Nanobody substitutions against a Flavobacterium EssD-like protein

The target was a type VII secretion system protein EssD-like domain-containing protein from an unclassified Flavobacterium.

Target sequence: MKKIFYFLFFLISVAMNAQNEPYDFSDLDTREKVISKAKTSSALQRNLLISEEFNGKDEFMNIVYITKEAAEKKLKIEERIIESLNQGKELSIQINPIYKGKSFVPEKIIIQISGDENFTEEILVW

Starting nanobody, numbered sequentially along the chain: DVQLVESGGGLVQPGGSLRLSCAASESIFSVYMSAWYRQGPGEQRELVAVILSPDPIDYADSVKGRFTISRDNAKNMVYLLMSNLRPEDTAVYYCNRGFFDPWGQGTQVTVSS

Computed backbone of the complex, before any changes:
Amino acid sequence: MKKIFYFLFFLISVAMNAQNEPYDFSDLDTREKVISKAKTSSALQRNLLISEEFNGKDEFMNIVYITKEAAEKKLKIEERIIESLNQGKELSIQINPIYKGKSFVPEKIIIQISGDENFTEEILVW
Amino acid sequence: DVQLVESGGGLVQPGGSLRLSCAASESIFSVYMSAWYRQGPGEQRELVAVILSPDPIDYADSVKGRFTISRDNAKNMVYLLMSNLRPEDTAVYYCNRGFFDPWGQGTQVTVSS
């Protein structure tokens, strides 16, 4: 009982600390550093700012590097937009990354929808 | 849709300088990226310089220390100051600010020995 209780308490504490540690990408102040970080770490992944579902192309101008969590949130928002478009709604879609300091990793991505639906989503990256 | 107009090219001697300008045909209130590309005869278009909003700047290795990208948000202008020009810098130069912007006609830079 006491031995198992201490072990379980320790595991919860470690898990909570890992989940709450913020990302810091401030030292990634060139494209090469960001690309290298994405190749050597799971902290960043390559993402198309305008996804293929919206006819986005795999080209330099359309590439951002963001966290897995940010990419998953972006995907969920895009699926909502696609469902609305499939229902015949007319939408104007703007997707803007906002950078912080000299880092080539966006601080956040702003998705603005107007037309038959009107909303703004903010996706925090770091 | 936004049209981009490049200007400021010309014929210059090696070691010379030029300032390229990129004007938007319509008012733009937000631009997350502006970039300069160049394309030499028979070559693919290559990235030369990029400026992200609000501050990050990067350059191709071949132009670092010689070229400076800048912008004036109030005028919707992007600039490329080219110094110490070399014959290999001869190309048509294009600006672009995002995936949806069509390419302009560009501005010719010729560095002749």
């Amino acid at each position: 009982m006491k031995k198992i209780f201490y072990f379980l308490f320790f595991l919860i504490s470690v898990a909570m600390n890992a989940q709450n540690e913020p990302y810091d990408f401030s030292d990634l102040d060139t494209r090469e550093k960001v690309i290298s970080k994405a190749k050597t770490s799971s902290a960043l992944q390559r993402n198309l700012l305008i996804s293929e579902e919206f006819n986005g192309k795999d080209e330099f101008m359309n590439i951002v590097y963001i966290t897995k969590e940010a990419a998953e949130k972006k995907l969920k928002i895009e699926e909502r937009i696609i469902e609305s478009l499939n229902q015949g709604k007319e939408l104007s879609i703007q997707i803007n990354p906002i950078y912080k300091g000299k880092s080539f990793v966006p601080e956040k991505i702003i998705i603005q929808i107007s037309g038959d639906e009107n909303f703004t989503e903010e996706i925090l990256v770091w | 849709d936004v049209q981009l107009v490049e200007s400021g090219g010309g014929l210059v001697q090696p070691g010379g300088s030029l300032r390229l300008s990129c004007a938007a045909s319509e008012s733009i209130f937000s631009v997350y990226m502006s970039a300069w590309y160049r394309q030499g005869p028979g070559e693919q278009r290559e990235l030369v310089a990029v400026i992200l909003s609000p501050d990050p700047i990067d350059y191709a290795d071949s132009v670092k220390g010689r070229f400076t990208i800048s912008r004036d948000n109030a005028k919707n202008m992007v600039y490329l100051l080219m110094s110490n020009l070399r014959p290999e810098d001869t190309a048509v130069y294009y600006c672009n600010r995002g995936f949806f912007d069509p390419w302009g006609q560009g501005t010719q830079v010729t560095v002749s020995s």

All structures and outcomes here were computed rather than measured, so every statement about binding is a prediction.

The first candidate combined L52A and P56Q in CDR2, and it ranked worse than the starting design, our initial reference. The binder's Leu52 had rested against target Tyr99 and Phe104, while its Pro56 met those same rings along with Lys102 and Ser103. The candidate could not be placed reliably on the target. Shortening the leucine or introducing a long, polar glutamine could each have disturbed this aromatic patch.

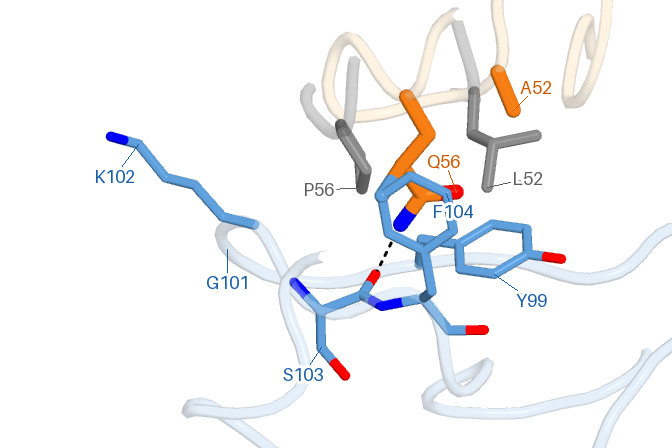
L52A and P56Q near target Tyr99, Lys102 and Phe104, with old side chains gray, new ones orange and target residues blue. The close-ups each come from a single predicted structure, whose polar contacts are dashed; the text follows the consensus of the predictions, so the two can differ.

With P54V, also in CDR2, predicted affinity fell. The proline had lain against target Tyr99, and the valine version had no dependable binding geometry. Both residues are nonpolar, so the loss may reflect the backbone restraint that proline supplies.

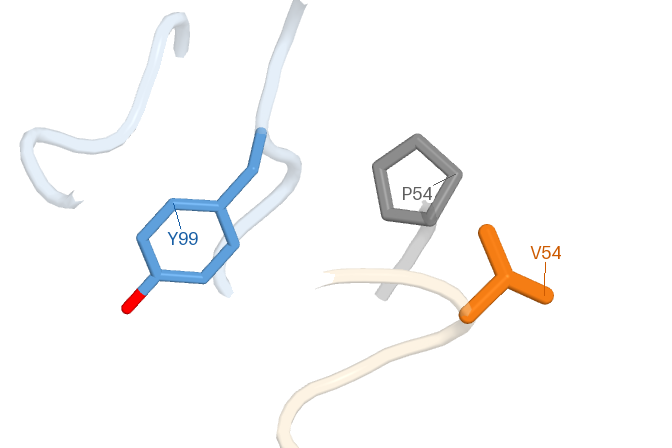
P54V beside target Tyr99.

Next came P56Y, which was computed to be unfavorable. The proline's contacts with the target loop from Tyr99 to Phe104 gave way to an uncertain placement. A tyrosine ring may simply have needed more room than this site offered.

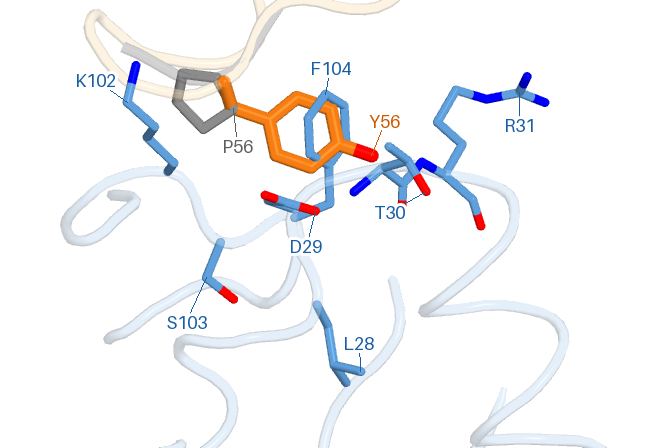
P56Y laid onto the reference pose, near target Arg31, Lys102 and Phe104.

The CDR2 pair D55W and I57L ranked worse. Binder Asp55 had only grazed target Gly101, and Ile57 had brushed target Asp29 and Phe104. No trustworthy complex emerged, and such light original contacts did little to explain why or to single out either substitution.

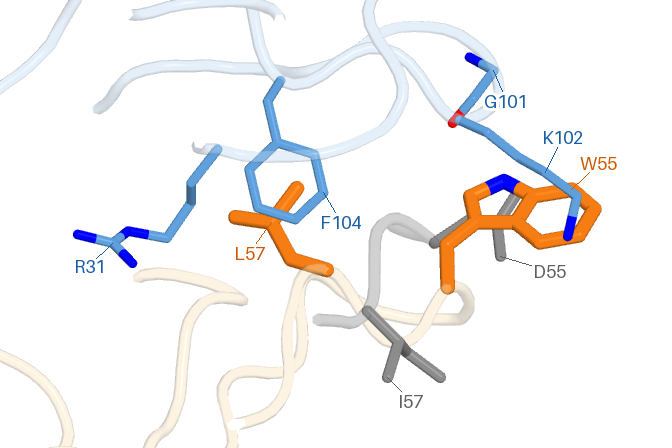
D55W and I57L laid onto the reference pose, near target Arg31, Gly101, Lys102 and Phe104.

Predicted affinity decreased when P56I was joined with I57R. This put a branched side chain where proline had met the target loop, and a long, positive one beside it. The binding mode became uncertain. Crowding at position 56 was plausible, but the arginine could also have been responsible.

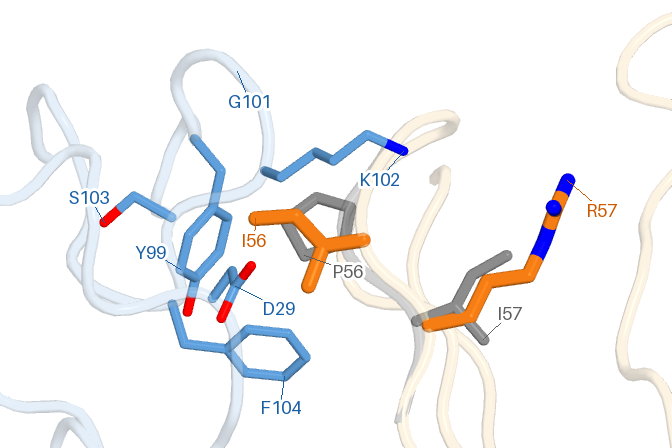
P56I and I57R laid onto the reference pose, near target Asp29, Tyr99, Lys102 and Phe104.

D58H, further along CDR2, was computed to be unfavorable. The aspartate had touched target Thr30 and Phe104 and formed a hydrogen bond with the backbone of Arg31. With histidine, the model settled on no clear arrangement. A neutral ring was probably a poor stand-in for a carboxylate, which readily accepts hydrogen bonds from backbone amides.

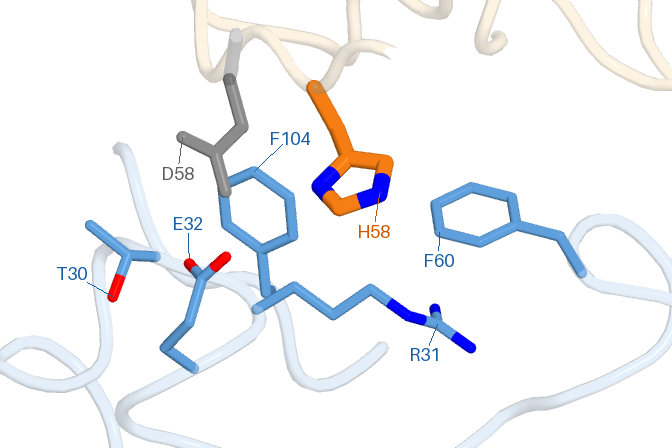
D58H near target Thr30, Arg31 and Phe104.

In CDR1, S30R lowered predicted affinity. The serine had made only glancing contact with target Asn96, and the arginine version was not convincingly docked. Added bulk or charge might have mattered, though the contacts left the cause open.

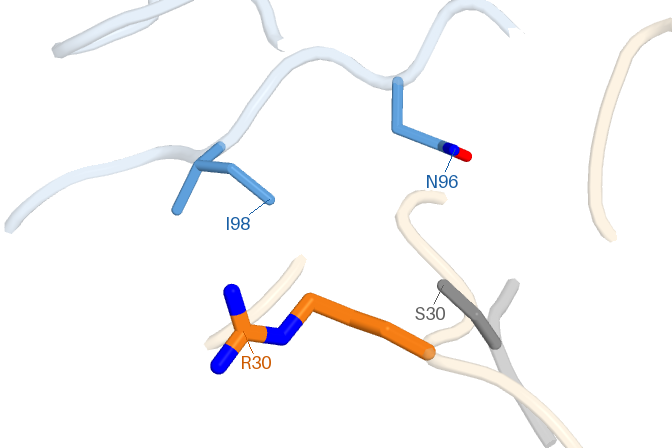
S30R near target Asn96 and Ile98.

Then came P56A, and predicted affinity rose. Alanine kept the proline's contacts with target Lys102 and Phe104 while giving up Tyr99 and Ser103. Binder Asp55 now settled against target Gly101 and Lys102, and binder Ala35 reached target Met61. Meanwhile, binder Tyr32 lost its contacts with target Leu49 and Pro97 and its hydrogen bond to the Met61 backbone. Since glutamine, tyrosine and isoleucine had all appeared in poorer candidates, a small side chain may have let CDR2 seat itself more comfortably. This candidate became the reference.

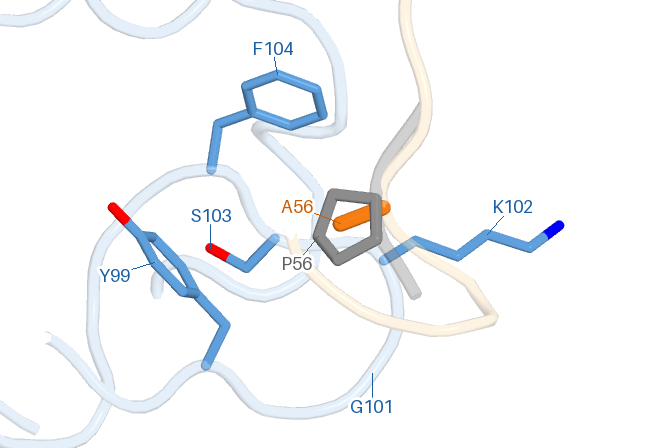
P56A near target Tyr99, Lys102 and Phe104.

In CDR3, G98I together with F99V ranked far worse. The binder's Gly98 had lightly touched target Met61, and its Phe99 had leaned on target Ile50. No credible placement was found afterward. Two side chains that branch close to the backbone might have hindered the bend of this short loop, but their effects were not separated.

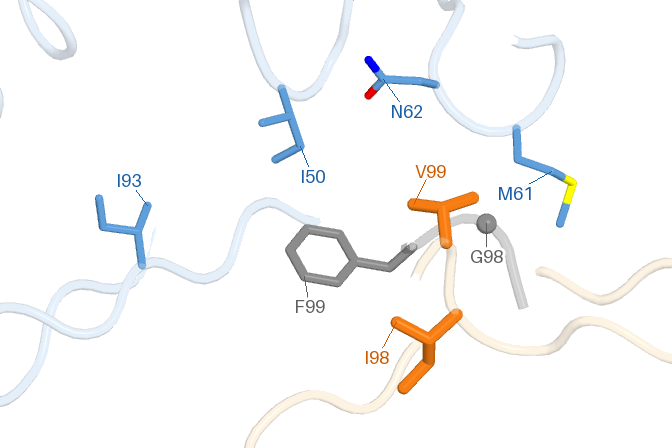
G98I and F99V laid onto the reference pose, near target Ile50, Met61 and Asn62.

For D55E, predicted affinity fell sharply. The aspartate had sat against target Gly101 and Lys102, whereas the glutamate version lacked a well-defined complex. The charge was unchanged, which suggested that the extra length was awkward in this setting.

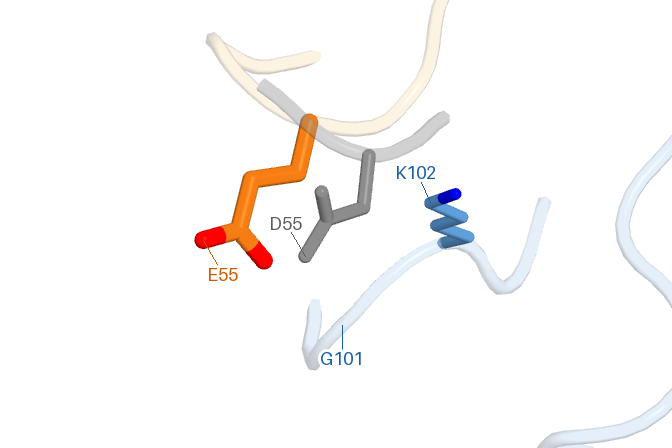
D55E near target Gly101 and Lys102.

The following candidate paired D55E with F99P, and it ranked better than the reference. Binder Glu55 contacted target Lys102, a suitable neighbor for an acid, though it no longer packed against Gly101. Binder Pro99 kept the contact with target Ile50, and the adjacent Phe100 gained target Gln94 and Ile95. Because D55E alone had fared so poorly, F99P made the difference on that background, perhaps by shaping CDR3 to present Phe100 to the target's strand. Whether the glutamate itself helped remained unknown. Both substitutions were carried into the new reference.

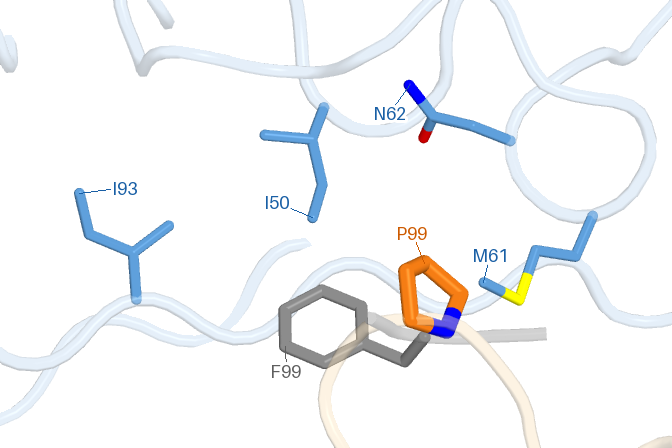
F99P near target Ile50, Met61, Asn62 and Ile93.

L52I brought a large decrease in predicted affinity. Isoleucine still met target Tyr99 and Phe104, as leucine had. Binder Val50 even gained target Phe104, and binder Asp58 recovered its hydrogen bond to the Arg31 backbone. However, binder Ser53 lost target Tyr99, and binder Tyr32 lost target Ile98. Moving the side chain's branch may have altered the fit, although these mixed changes hardly explained the size of the drop.

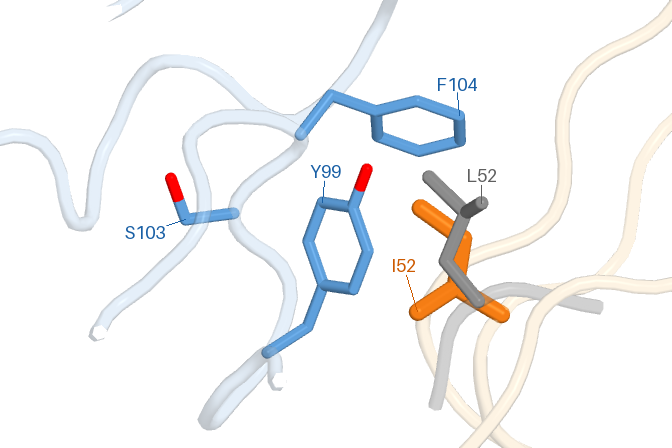
L52I near target Tyr99, Ser103 and Phe104.

At the same position, L52S was computed to be strongly unfavorable. Leucine's packing against target Tyr99 and Phe104 was replaced by an unresolved binding mode. A small, polar serine presumably could not cover those rings.

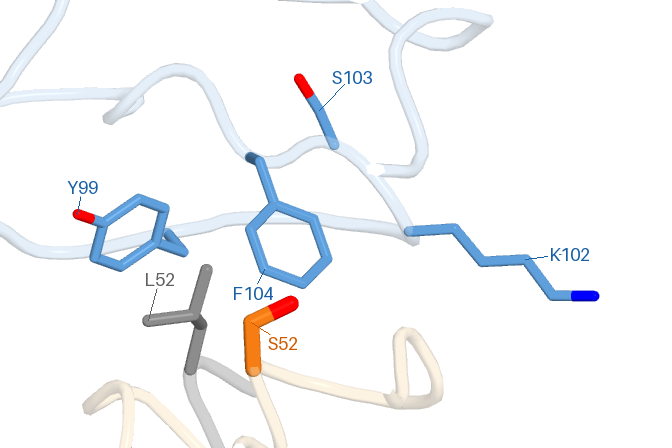
L52S near target Tyr99, Lys102 and Phe104.

Another candidate carried L52F and E55D, and it ranked far worse. Phenylalanine retained target Tyr99 and Phe104, but the aspartate only skimmed target Gly101 and Lys102, and the nanobody shifted. Binder Ile28 formed a backbone hydrogen bond with target Ile93, and binder Phe29 reached target Ile50 and Phe54. In exchange, binder Tyr32 lost target Ile98, Tyr37 lost target Met61, and Ser53 lost its hydrogen bond to the target's Gly101 backbone. Neither substitution was isolated, but the series at position 52 suggested that leucine's shape mattered as well as its hydrophobicity.

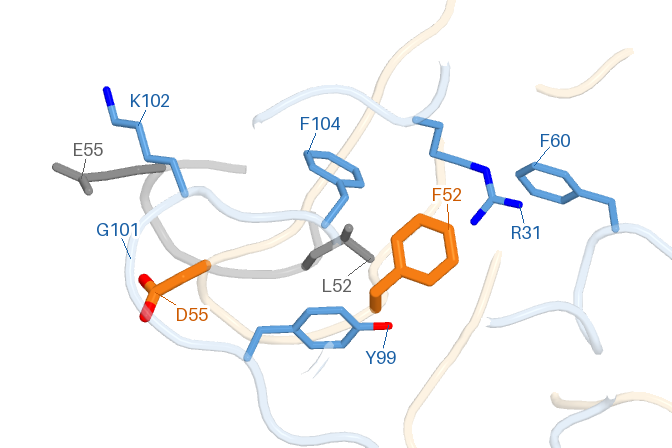
L52F and E55D near target Tyr99, Gly101, Lys102 and Phe104.

With D58E, predicted affinity increased. In the reference, the aspartate had packed only against target Phe104. Glutamate kept that contact, added Thr30 and Arg31, and formed a hydrogen bond with the Arg31 backbone. Unlike histidine, it preserved the carboxylate, and its longer reach probably suited the distance to the start of that target helix. It was kept in the reference.

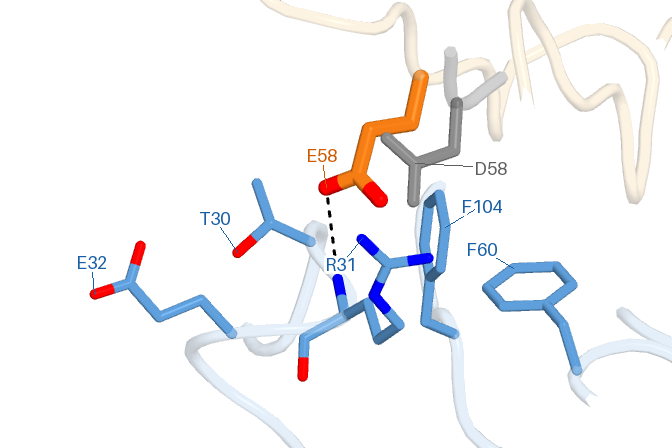
D58E near target Thr30, Arg31 and Phe104.

S34T, in CDR1, ranked worse. The serine had been in marginal contact with target Met61, and threonine had no consistent contact with the target. So small a change at the interface offered little explanation.

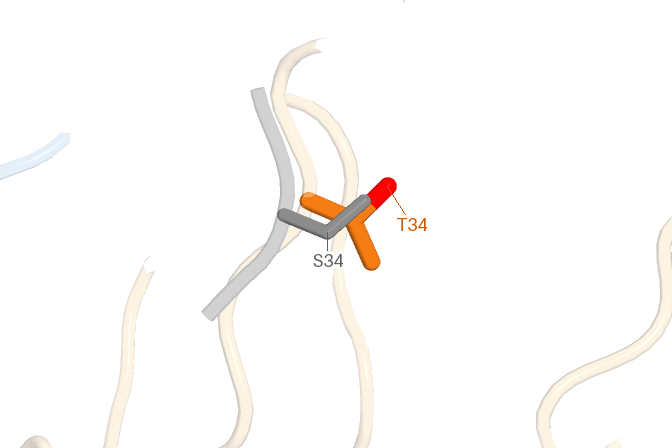
S34T, with no target residue close enough to be drawn.

The best design overall therefore carried D55E, P56A, D58E and F99P. It ranked far better than the start, and its predicted interface was moderately confident.

Final sequence: DVQLVESGGGLVQPGGSLRLSCAASESIFSVYMSAWYRQGPGEQRELVAVILSPEAIEYADSVKGRFTISRDNAKNMVYLLMSNLRPEDTAVYYCNRGPFDPWGQGTQVTVSS

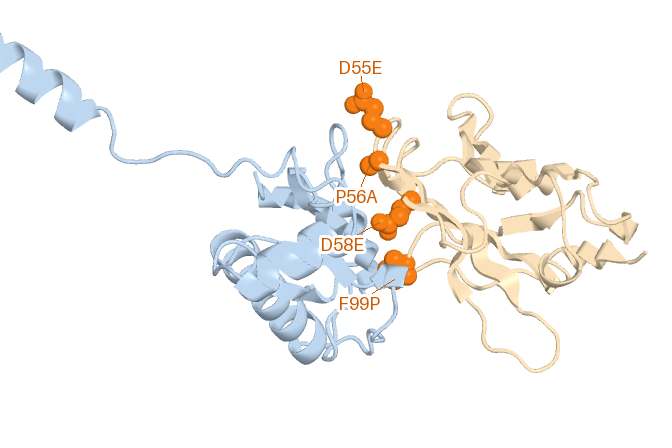
The final complex, with the target pale blue, the binder pale orange and side chains that differ from the start as orange spheres.

So what did this target want from a binder? The predictions favored nonpolar cover for its Phe60 and Met61, supplied by binder Met33, Ala35, Tyr37, Leu47 and Val50. Against the target loop from Tyr99 to Phe104, they favored leucine at binder position 52, proline at 54 and a small alanine at 56, with Ser53 bonding to the target's Gly101 backbone. At 58 they favored a glutamate reaching the target's Arg31 backbone. In CDR3 they favored Pro99 and an aromatic Phe100 against target Ile50 and the strand from Ile93 to Ile95, while binder Phe29 met target Asn96 and Gln112 nearby. Glu55, beside target Lys102, was supported only in company with Pro99.

The predictions argued against replacing the binder's Leu52, even with its isomer, and against valine at 54, bulk at 56, histidine at 58 and the isoleucine and valine pair at 98 and 99. They also discouraged enlarging binder Ser30 or Ser34, however lightly those residues touched the target.